# Tuning an antibody Fv against a bacterial HPt domain

The target was an HPt domain-containing protein from an unclassified bacterium, and the sequence used may be just one domain of it. The site was a mostly helical surface with a hydrophobic patch beside a run of acidic residues.

Target sequence: MSVETSTVESVLNLAEAMSNLDGDTELLQEIMEIFLETAEGQLAAIQSGIEAGDVKQVAVDAHGMKGGASNFCARNFVNCALKLELKAKEGNLDGAQELLDNMQEAFRELQEVATFINWDEVEKNWNN

Starting Fv: VH: QVQLQQSGPRLVRPSQTLSLTCAISGDSLSSGISILNWIRQSPSRGLEWLGYTLLFGGPYNDYAVSVKSRITVNPDTSRNQFTLQLNSVTPEDTALYYCARGIKKRALGYWGQGTLVTVSS VL: QSALTQPASVSGSPGQSITISCTGTSSDVVDFKFLSWYQQHPDKAPKVLLYYKNKRFSGVSSRFSGSKSGNTASLTISGLQAEDQADYHCSSIDRRSEVVFGGGTKLTVL

Predicted complex (target, then binder):
């Protein structure tokens, strides 16, 4: 196991994600690429919703990002998204900016570690 | 067991929107990943894939180039259903329409019973 | 025109083995990424038989098997039975990740 493997596992649990997908490495890689490509736009939509006081938009968008990231078992991001979702569902955006800032930092962390994923090794480890 | 049940009109006039619904039982759209497809079949074109929605968190749609400007696939997780809307239909859209739920590797593992849609005045 | 070409019909007698071919005619599909095979009886929806790396779907008889060589994939049905009389479709994805189907093959059991 390399240092990069240990760093990736501190942010997301690839073994659990592969187990949830019955070892479909290609699907896991595809949905992660889609998530990473669309996340900045989704976070920007949440930012706009907070600025407009639109609790429904914030709740819906945070819920969607939480669900998407759960497929990668990215616990920190999922927890940050959950906190924002629950805040918005209470009809209250007080402190929502800090929660979004935490989500954005968790996303940057996920984005960075994603560059170290060796998909051939992920598939090989599943088959062992 | 996963089952797909289709509903929708059998006759649509030219220039109108074709709208079909596919209801899923035996599995939930709100859990895990869902790969939700529409396919049609005609004597002249055989089986023709129209598009899918890949549902994980939010939906991600991909449509065949031939219909991309006219098609929308929408999931409704609260009703465990998904719909096809095909705008501006012509008689060339007359076909037997199927919904299908994907399994691994783009295979279409579960199919609805089919709905024959005729586009005619 | 379909990028996957199948013979229009094949026939065989009960107990024989038959093979249905599927040939990629475009550079977009000749490697058969995500090859699948479907059986369709009259007035019924298609059913998946085989997918990815020649895997049989749950409940599919071991009489159905697949192979590929070059730009041609093959479905083989051994021990042919009357209920095997149906249309058979191959499917793959192209370079743009669109699902494509062959034109279909009508199998007649004599």
């Amino acid at each position: 196991m390399s240092v990069e493997t240990s760093t990736v596992e501190s942010v997301l649990n690839l073994a659990e994600a592969m187990s949830n997908l019955d070892g479909d490495t290609e699907l896991l890689q595809e949905i992660m690429e889609i998530f990473l490509e669309t996340a900045e736009g989704q976070l920007a939509a949440i930012q706009s919703g907070i600025e407009a006081g639109d609790v429904k938009q914030v709740a819906v968008d945070a819920h969607g990002m939480k669900g998407g990231a759960s497929n990668f078992c990215a616990r920190n991001f999922v927890n940050c998204a959950l906190k924002l979702e629950l805040k918005a569902k209470e009809g209250n955006l007080d402190g929502a900016q800090e929660l979004l800032d935490n989500m954005q930092e968790a996303f940057r962390e996920l984005q960075e570690v994603a560059t170290f994923i060796n998909w051939d090794e992920v598939e090989k480890n599943w088959n062992n | 067991q996963v089952q797909l049940q289709q509903s929708g009109p059998r006759l649509v006039r030219p220039s109108q929107t074709l709208s079909l619904t596919c209801a899923i039982s035996g599995d939930s759209l709100s859990s895990g990943i869902s790969i939700l497809n529409w396919i049609r079949q005609s004597p002249s074109r055989g089986l023709e894939w129209l598009g899918y929605t890949l549902l994980f968190g939010g939906p991600y749609n991909d449509y065949a180039v031939s219909v991309k400007s006219r098609i929308t696939v929408n999931p409704d997780t609260s009703r465990n259903q998904f719909t096809l809307q095909l705008n501006s239909v012509t008689p060339e859209d007359t076909a037997l329409y199927y919904c299908a739920r994907g399994i691994k590797k783009r295979a279409l593992g579960y199919w609805g019973q089919g709905t024959l849609v005729t586009v005619s005045s | 025109q379909s990028a996957l070409t199948q013979p229009a019909s094949v026939s065989g007698s009960p107990g024989q083995s038959i093979t249905i071919s599927c040939t990629g005619t475009s550079s977009d599909v000749v490697d058969f990424k995500f090859l699948s095979w479907y059986q369709q009886h009259p007035d019924k929806a298609p059913k998946v038989l085989l997918y990815y790396k020649n895997k049989r779907f749950s409940g599919v008889s071991s009489r159905f098997s697949g192979s590929k060589s070059g730009n041609t994939a093959s479905l083989t049905i051994s021990g042919l039975q009357a209920e095997d009389q149906a249309d058979y479709h191959c499917s793959s994805i192209d370079r743009r990740s669109e699902v494509v189907f062959g034109g279909g093959t009508k199998l007649t059991v004599l």

All structures and binding effects described here were inferred by computation, and none was observed experimentally. Numbering is sequential along each chain, with no antibody scheme applied, and residues marked heavy or light belong to the binder.

In the starting model, heavy Ile33, Phe56 and Tyr60 covered the hydrophobic patch, which included target Leu21, Ile31 and Ile34. Heavy Lys104, Lys105 and Arg106 formed salt bridges along the acidic run, and light Phe34 rested against target Glu26. Each mutant was compared with the parent sequence, meaning the best design up to that point.

## 1. Heavy Phe56→Leu

Heavy Phe56→Leu underperformed in silico and was not kept. From CDR-H2, the phenylalanine had packed against target Ile31, Ile34, Gly68 and Asn71, whereas the mutant could not be placed reliably. Leucine is also hydrophobic, so the position may have needed the size or flat face of a ring.

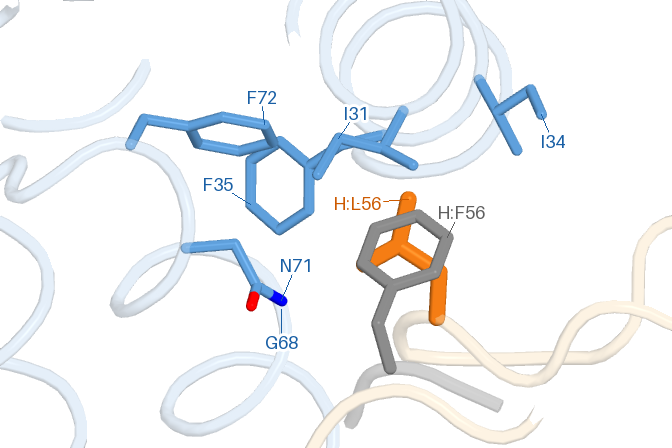
Heavy Phe56→Leu near target Ile31, Ile34, Gly68 and Asn71, with the old side chain in gray, the new one in orange and target residues in blue. The close-ups each come from a single predicted structure, whose polar contacts are dashed; the text goes by what most predictions agree on, which may be fewer bonds.

## 2. Light Phe34→Trp

Light Phe34→Trp was computed to be about neutral, so the parent sequence stayed. In CDR-L1, tryptophan preserved the packing against target Glu26 and added a hydrogen bond to it. Meanwhile, heavy Lys105 lost its salt bridge to target Asp24, which may have offset the new bond.

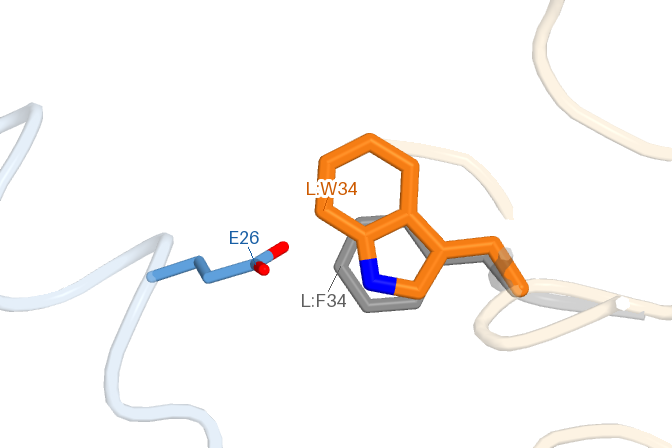
Light Phe34→Trp beside target Glu26, with the old binder laid onto the new pose.

## 3. Light Phe34→Tyr

Light Phe34→Tyr left predicted binding essentially unchanged and was not adopted. The Fv took a different pose, in which tyrosine hydrogen-bonded to target Glu33 instead of packing against Glu26. With three aromatic residues performing alike, a hydrogen-bond donor on this ring seemed to offer no net benefit.

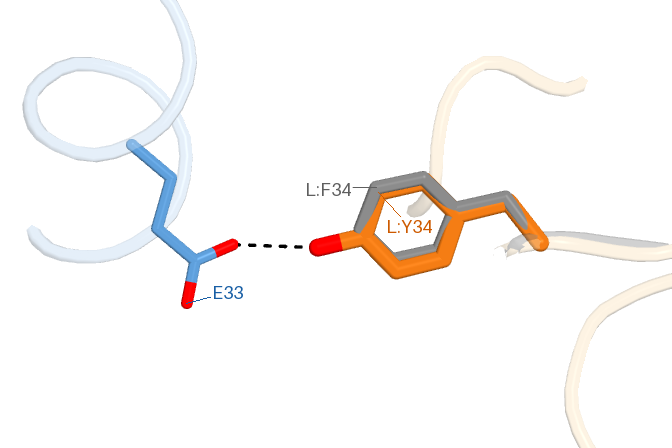
Light Phe34→Tyr and target Glu33, with the old binder superimposed on the new pose.

## 4. Heavy Gly58→Ser and Tyr60→Val

The calculation disfavored heavy Gly58→Ser combined with heavy Tyr60→Val, and both CDR-H2 edits were dropped. Glycine had only grazed target Gly64, while tyrosine had packed against target Ile34 and Thr38 and hydrogen-bonded to the latter. The mutant gave no trustworthy pose. Valine's shorter reach was a plausible cause, but the effect of serine could not be separated from it.

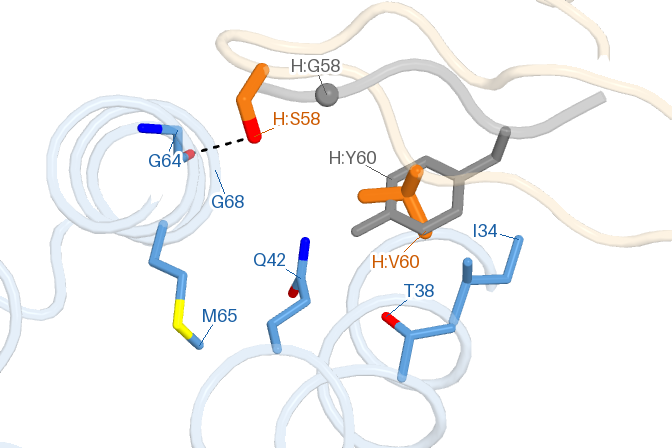
Heavy Gly58→Ser and Tyr60→Val near target Ile34, Thr38 and Gly64.

## 5. Heavy Lys104→Gly and Lys105→Leu

Together, heavy Lys104→Gly and Lys105→Leu were predicted to improve binding greatly, and this mutant became the parent sequence. In CDR-H3, the first lysine had formed a salt bridge with target Asp22, and the second with target Asp24 and Glu26. After a shift in pose, glycine lightly brushed target Asp24 and Leu27, and leucine packed against target Glu30. Light Lys53 also gained a salt bridge to target Glu123.

Exposed salt bridges often yield little, because both charges must shed water to pair. Glycine may have let the loop settle differently while leucine supplied nonpolar surface, although neither edit was tested alone.

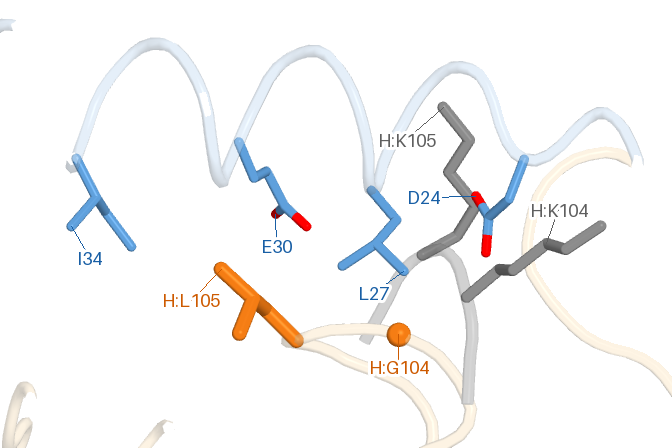
Heavy Lys104→Gly and Lys105→Leu near target Asp24, Leu27 and Glu30, with the old binder laid onto the new pose.

## 6. Heavy Ile33→Val

Heavy Ile33→Val roughly matched the parent sequence in silico and was not carried forward. Isoleucine in this CDR-H1 position had been touching target Asn71, whereas valine lay against target Leu21 and Ile31. Both are beta-branched and nonpolar, which probably made the exchange easy to accommodate.

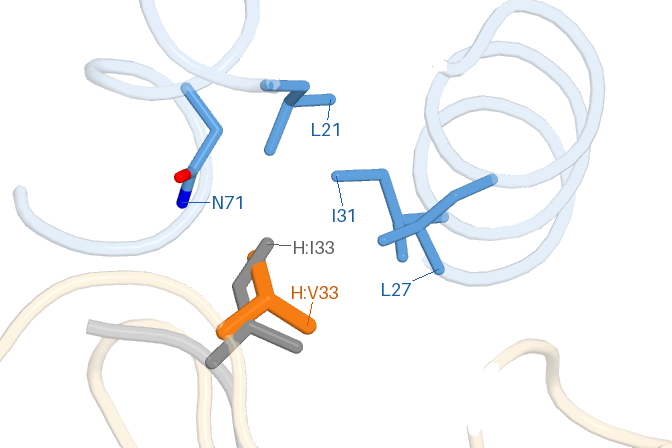
Heavy Ile33→Val among target Leu21, Leu27, Ile31 and Asn71.

## 7. Heavy Tyr60→Gln

Heavy Tyr60→Gln was computed to be strongly unfavorable, so tyrosine stayed. Its ring had covered target Ile34 and Thr38, and without it the binding mode was uncertain. Glutamine can form hydrogen bonds, but it presumably could not replace that broad packing surface.

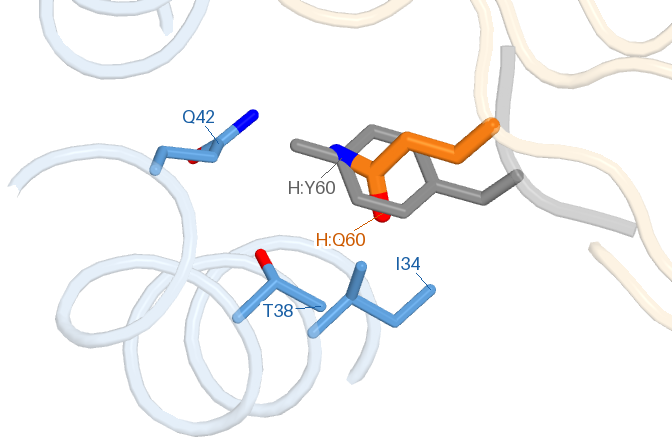
Heavy Tyr60→Gln beside target Ile34, Thr38 and Gln42.

## 8. Light Lys53→Val

Light Lys53→Val outperformed the parent sequence by a wide margin in silico and was carried forward. The CDR-L2 lysine had formed a salt bridge with target Glu123, while valine made no consistent contact with the target. Its neighbor, light Tyr52, gained both packing and a hydrogen bond with target Asp24.

The benefit therefore appeared to be indirect. Removing the lysine, or adding a more rigid beta-branched residue, may have helped the loop present its tyrosine to the target.

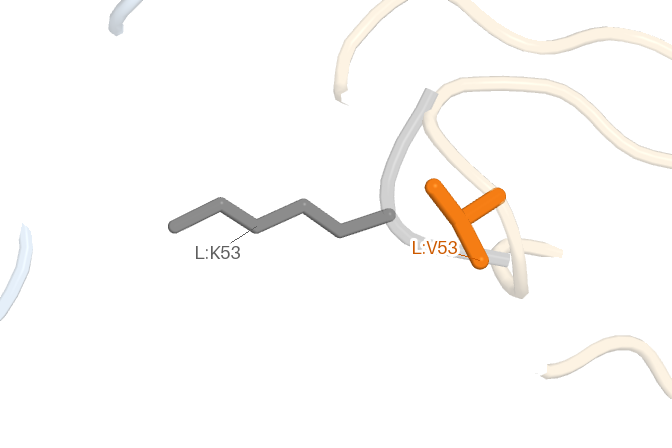
Light Lys53→Val, with the old binder laid onto the new pose and no target residue close enough to draw.

## 9. Heavy Arg106→Glu and light Phe34→Lys

Pairing heavy Arg106→Glu with light Phe34→Lys was predicted to impair binding severely, and neither was kept. The arginine's salt bridge to target Glu30 gave way to two negative charges in close proximity. The new light-chain lysine did pair with Glu30, but it replaced a ring that had packed against target Glu26 and Glu30.

Further away, heavy Phe56 lost contact with target Asn71 and Phe72, and heavy Tyr60 lost a hydrogen bond to target Gln42. Repulsion and lost packing could both have contributed, so neither edit could be blamed alone.

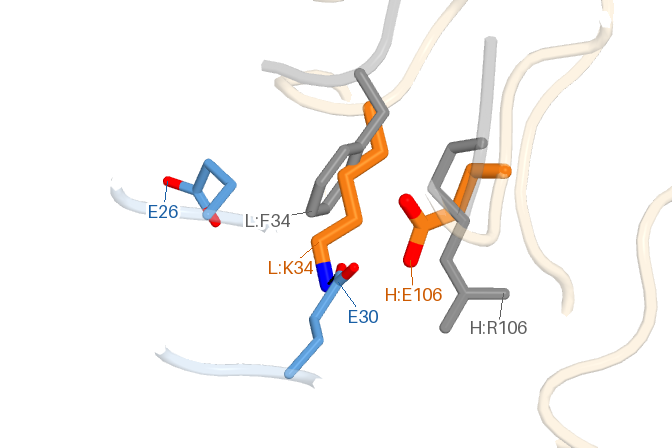
Heavy Arg106→Glu and light Phe34→Lys near target Glu26 and Glu30.

## 10. Light Lys33→Tyr

The calculation strongly disfavored light Lys33→Tyr, leaving the parent sequence in place. This CDR-L1 lysine had rested against target Glu26, and no dependable pose emerged with tyrosine. A flexible, positive side chain may have suited the acidic surroundings better, though the contacts alone did not explain so large an effect.

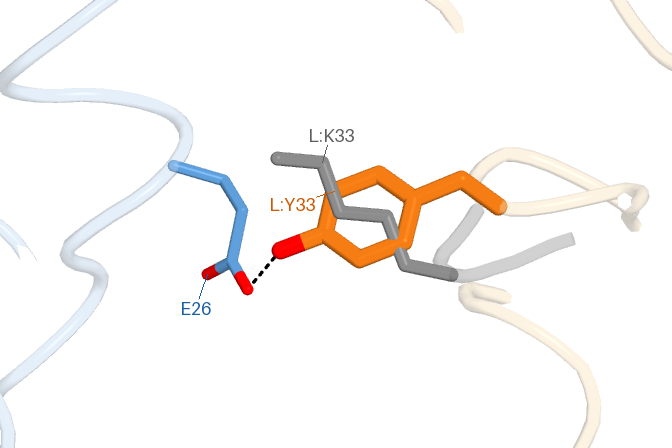
Light Lys33→Tyr next to target Glu26.

## 11. Heavy Leu105→Val and Arg106→Lys

The mutant carrying heavy Leu105→Val and Arg106→Lys underperformed badly in silico and was set aside. Valine retained leucine's contact with target Glu30 but no longer reached target Leu27. Lysine only skimmed Glu30, where arginine had made a salt bridge. Both edits preserved chemical class while shortening the side chain, suggesting that reach mattered at one or both positions.

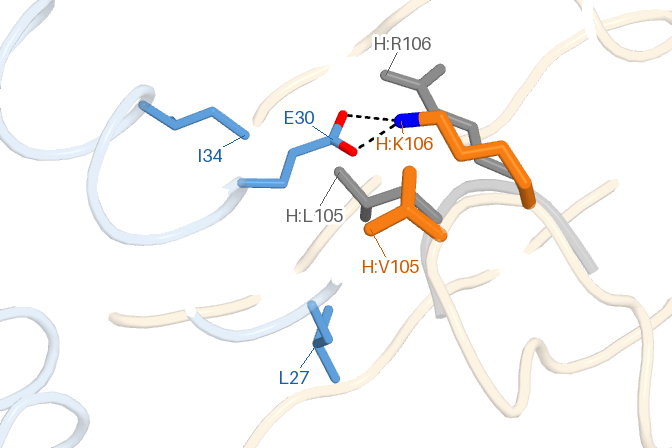
Heavy Leu105→Val and Arg106→Lys with target Leu27, Glu30 and Ile34.

## 12. Heavy Leu105→Tyr

Heavy Leu105→Tyr was computed to be highly unfavorable and was discarded. Tyrosine still met target Glu30, but the contact with target Leu27 disappeared, as did the packing of light Phe34 against Glu30. The larger, more polar ring probably fitted this space poorly and disturbed the nearby light chain.

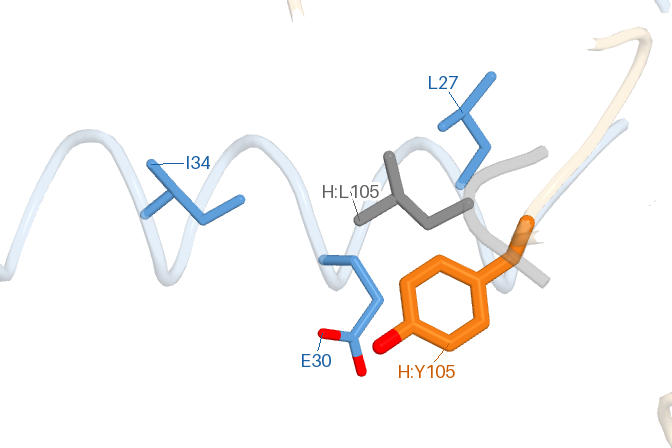
Heavy Leu105→Tyr near target Leu27, Glu30 and Ile34.

## 13. Heavy Leu105→Phe

Heavy Leu105→Phe was predicted to impair binding sharply, so leucine remained. Phenylalanine kept the contacts with target Leu27 and Glu30 and added target Ile34, which heavy Leu54 now touched as well. However, light Lys33 lost its packing against target Glu26.

These contacts did not readily explain the size of the drop. Both aromatic replacements cost a light-chain contact, hinting that a ring here interfered with how the two chains sat on the target.

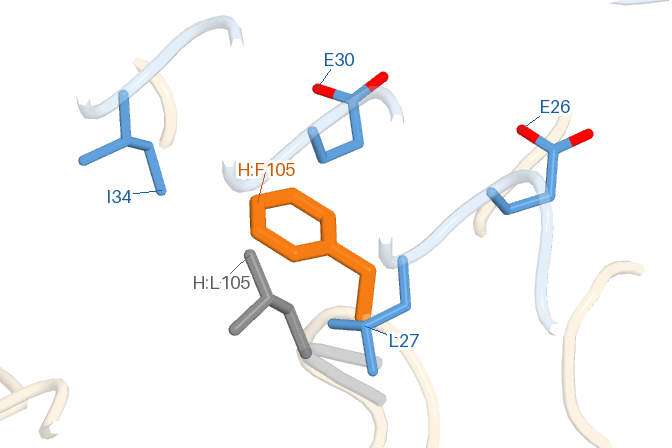
Heavy Leu105→Phe among target Glu26, Leu27, Glu30 and Ile34.

## 14. Heavy Ile33→Gln

Heavy Ile33→Gln was heavily disfavored by the calculation and was not retained. In the parent sequence, isoleucine had packed against target Leu21 and Asn71, but the mutant's placement was unresolved. Since valine had been tolerated earlier, the position seemed to prefer a compact hydrophobic group to a longer polar one.

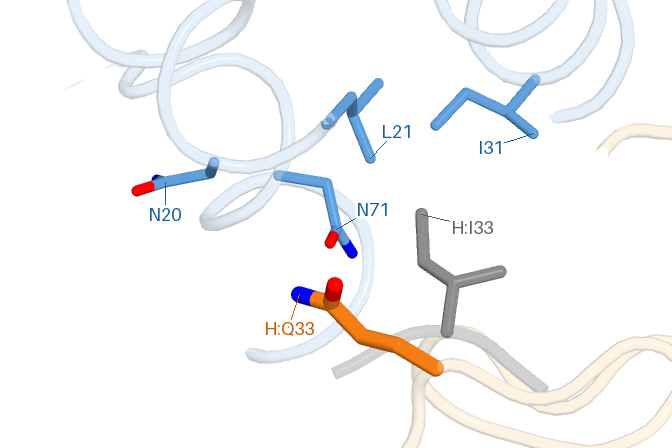
Heavy Ile33→Gln near target Leu21, Ile31 and Asn71, with the mutant laid onto the earlier design's pose.

## 15. Heavy Phe56→Gln

With heavy Phe56→Gln, the Fv greatly underperformed in silico, and the parent sequence stood. The ring had contacted target Ile31, Phe35, Gly68, Asn71 and Phe72. Glutamine stayed against Gly68, made a backbone-to-backbone hydrogen bond with it and also hydrogen-bonded to Asn71, but it lost the hydrophobic partners.

Heavy Leu54 gained contact with target Ile31, while heavy Tyr60 lost its hydrogen bond to target Gln42 and light Phe34 came away from target Glu30. Taken with the leucine mutant, this suggested that aromatic packing was hard to replace here.

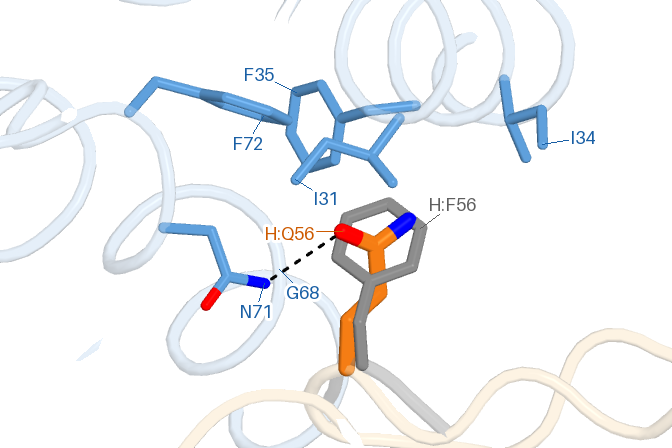
Heavy Phe56→Gln with target Ile31, Phe35, Gly68, Asn71 and Phe72.

## 16. Heavy Gly58→Phe

Heavy Gly58→Phe was favored by the calculation and joined the parent sequence. Where glycine had scarcely reached target Gly64, phenylalanine packed against target Phe35, Gln42 and Gly64. A glycine in a target helix leaves room for an incoming side chain, and the ring probably filled that unused space.

The neighbors adjusted too. Heavy Leu54 gained contact with target Ile31, and heavy Phe56 exchanged its packing against target Gly68, Asn71 and Phe72 for backbone hydrogen bonds to Gly68 and Asn71.

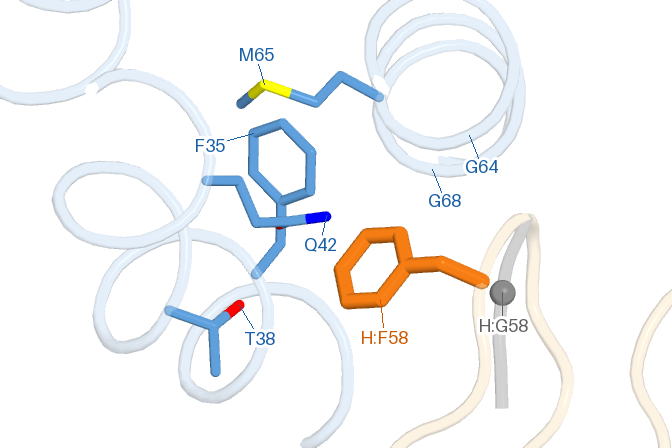
Heavy Gly58→Phe near target Phe35, Gln42 and Gly64.

## 17. Heavy Tyr60→Asp

Heavy Tyr60→Asp was computed to be very unfavorable and was not kept. Tyrosine had lain across target Ile34 and Thr38, and the aspartate mutant yielded no reliable complex. A short, charged side chain was probably a poor match for that largely nonpolar surface, in line with the other mutants that lacked this ring.

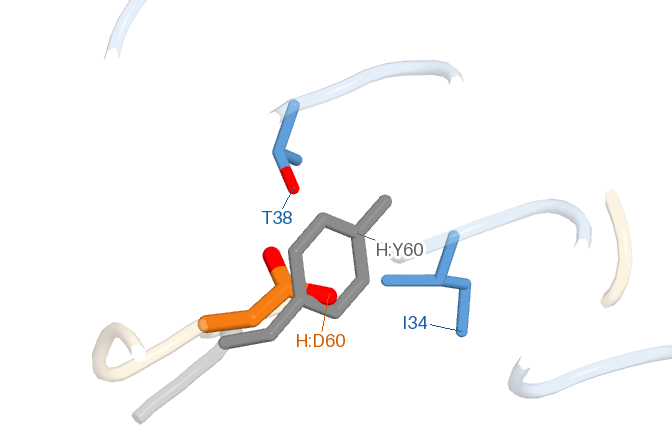
Heavy Tyr60→Asp beside target Ile34 and Thr38, with the mutant laid onto the earlier design's pose.

## What this target wants from a binder

The best design was mutant 16, which carried heavy Gly58→Phe, Lys104→Gly and Lys105→Leu together with light Lys53→Val. It far outperformed the starting Fv in silico, and its interface was predicted with confidence.

Final Fv: VH: QVQLQQSGPRLVRPSQTLSLTCAISGDSLSSGISILNWIRQSPSRGLEWLGYTLLFGFPYNDYAVSVKSRITVNPDTSRNQFTLQLNSVTPEDTALYYCARGIGLRALGYWGQGTLVTVSS VL: QSALTQPASVSGSPGQSITISCTGTSSDVVDFKFLSWYQQHPDKAPKVLLYYVNKRFSGVSSRFSGSKSGNTASLTISGLQAEDQADYHCSSIDRRSEVVFGGGTKLTVL

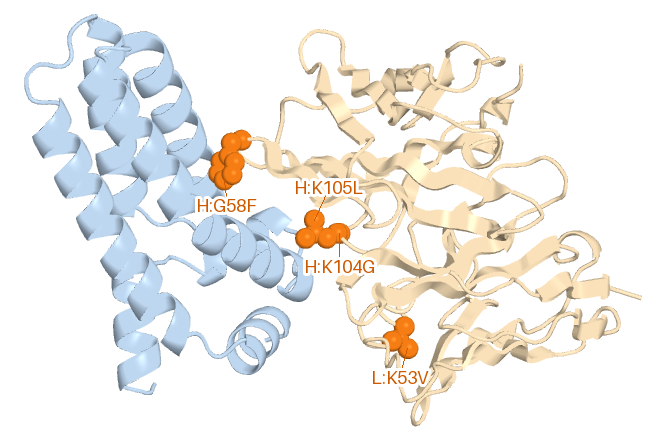
The whole final complex, with the target in pale blue, the binder in pale orange and side chains that differ from the start as orange spheres.

On the hydrophobic patch, the predictions favored an aromatic CDR-H2. Heavy Phe56 covered target Ile31, Ile34 and Phe35, heavy Phe58 sat over target Gly64, and heavy Tyr60 lay against target Ile34 and Thr38. Heavy Leu54 added packing, and heavy position 33 accepted isoleucine or valine.

Along the acidic run, they favored fit over sheer positive charge. Heavy Gly104 and Leu105 were preferred as a pair to two lysines, with leucine meeting target Leu27 and Glu30, while heavy Arg106 supplied the salt bridge to Glu30. Light Lys33 and an aromatic residue at light position 34 lined this edge. Valine was preferred to lysine at light position 53, possibly because it helped light Tyr52 reach target Asp24.

The calculations argued against removing the rings at heavy 56 or 60, placing glutamine at heavy 33, or introducing rings at heavy 105 or light 33. Shortening heavy 105 and 106 was also disfavored, as was an acid at heavy 106 alongside lysine at light 34, although those edits were only assessed in pairs.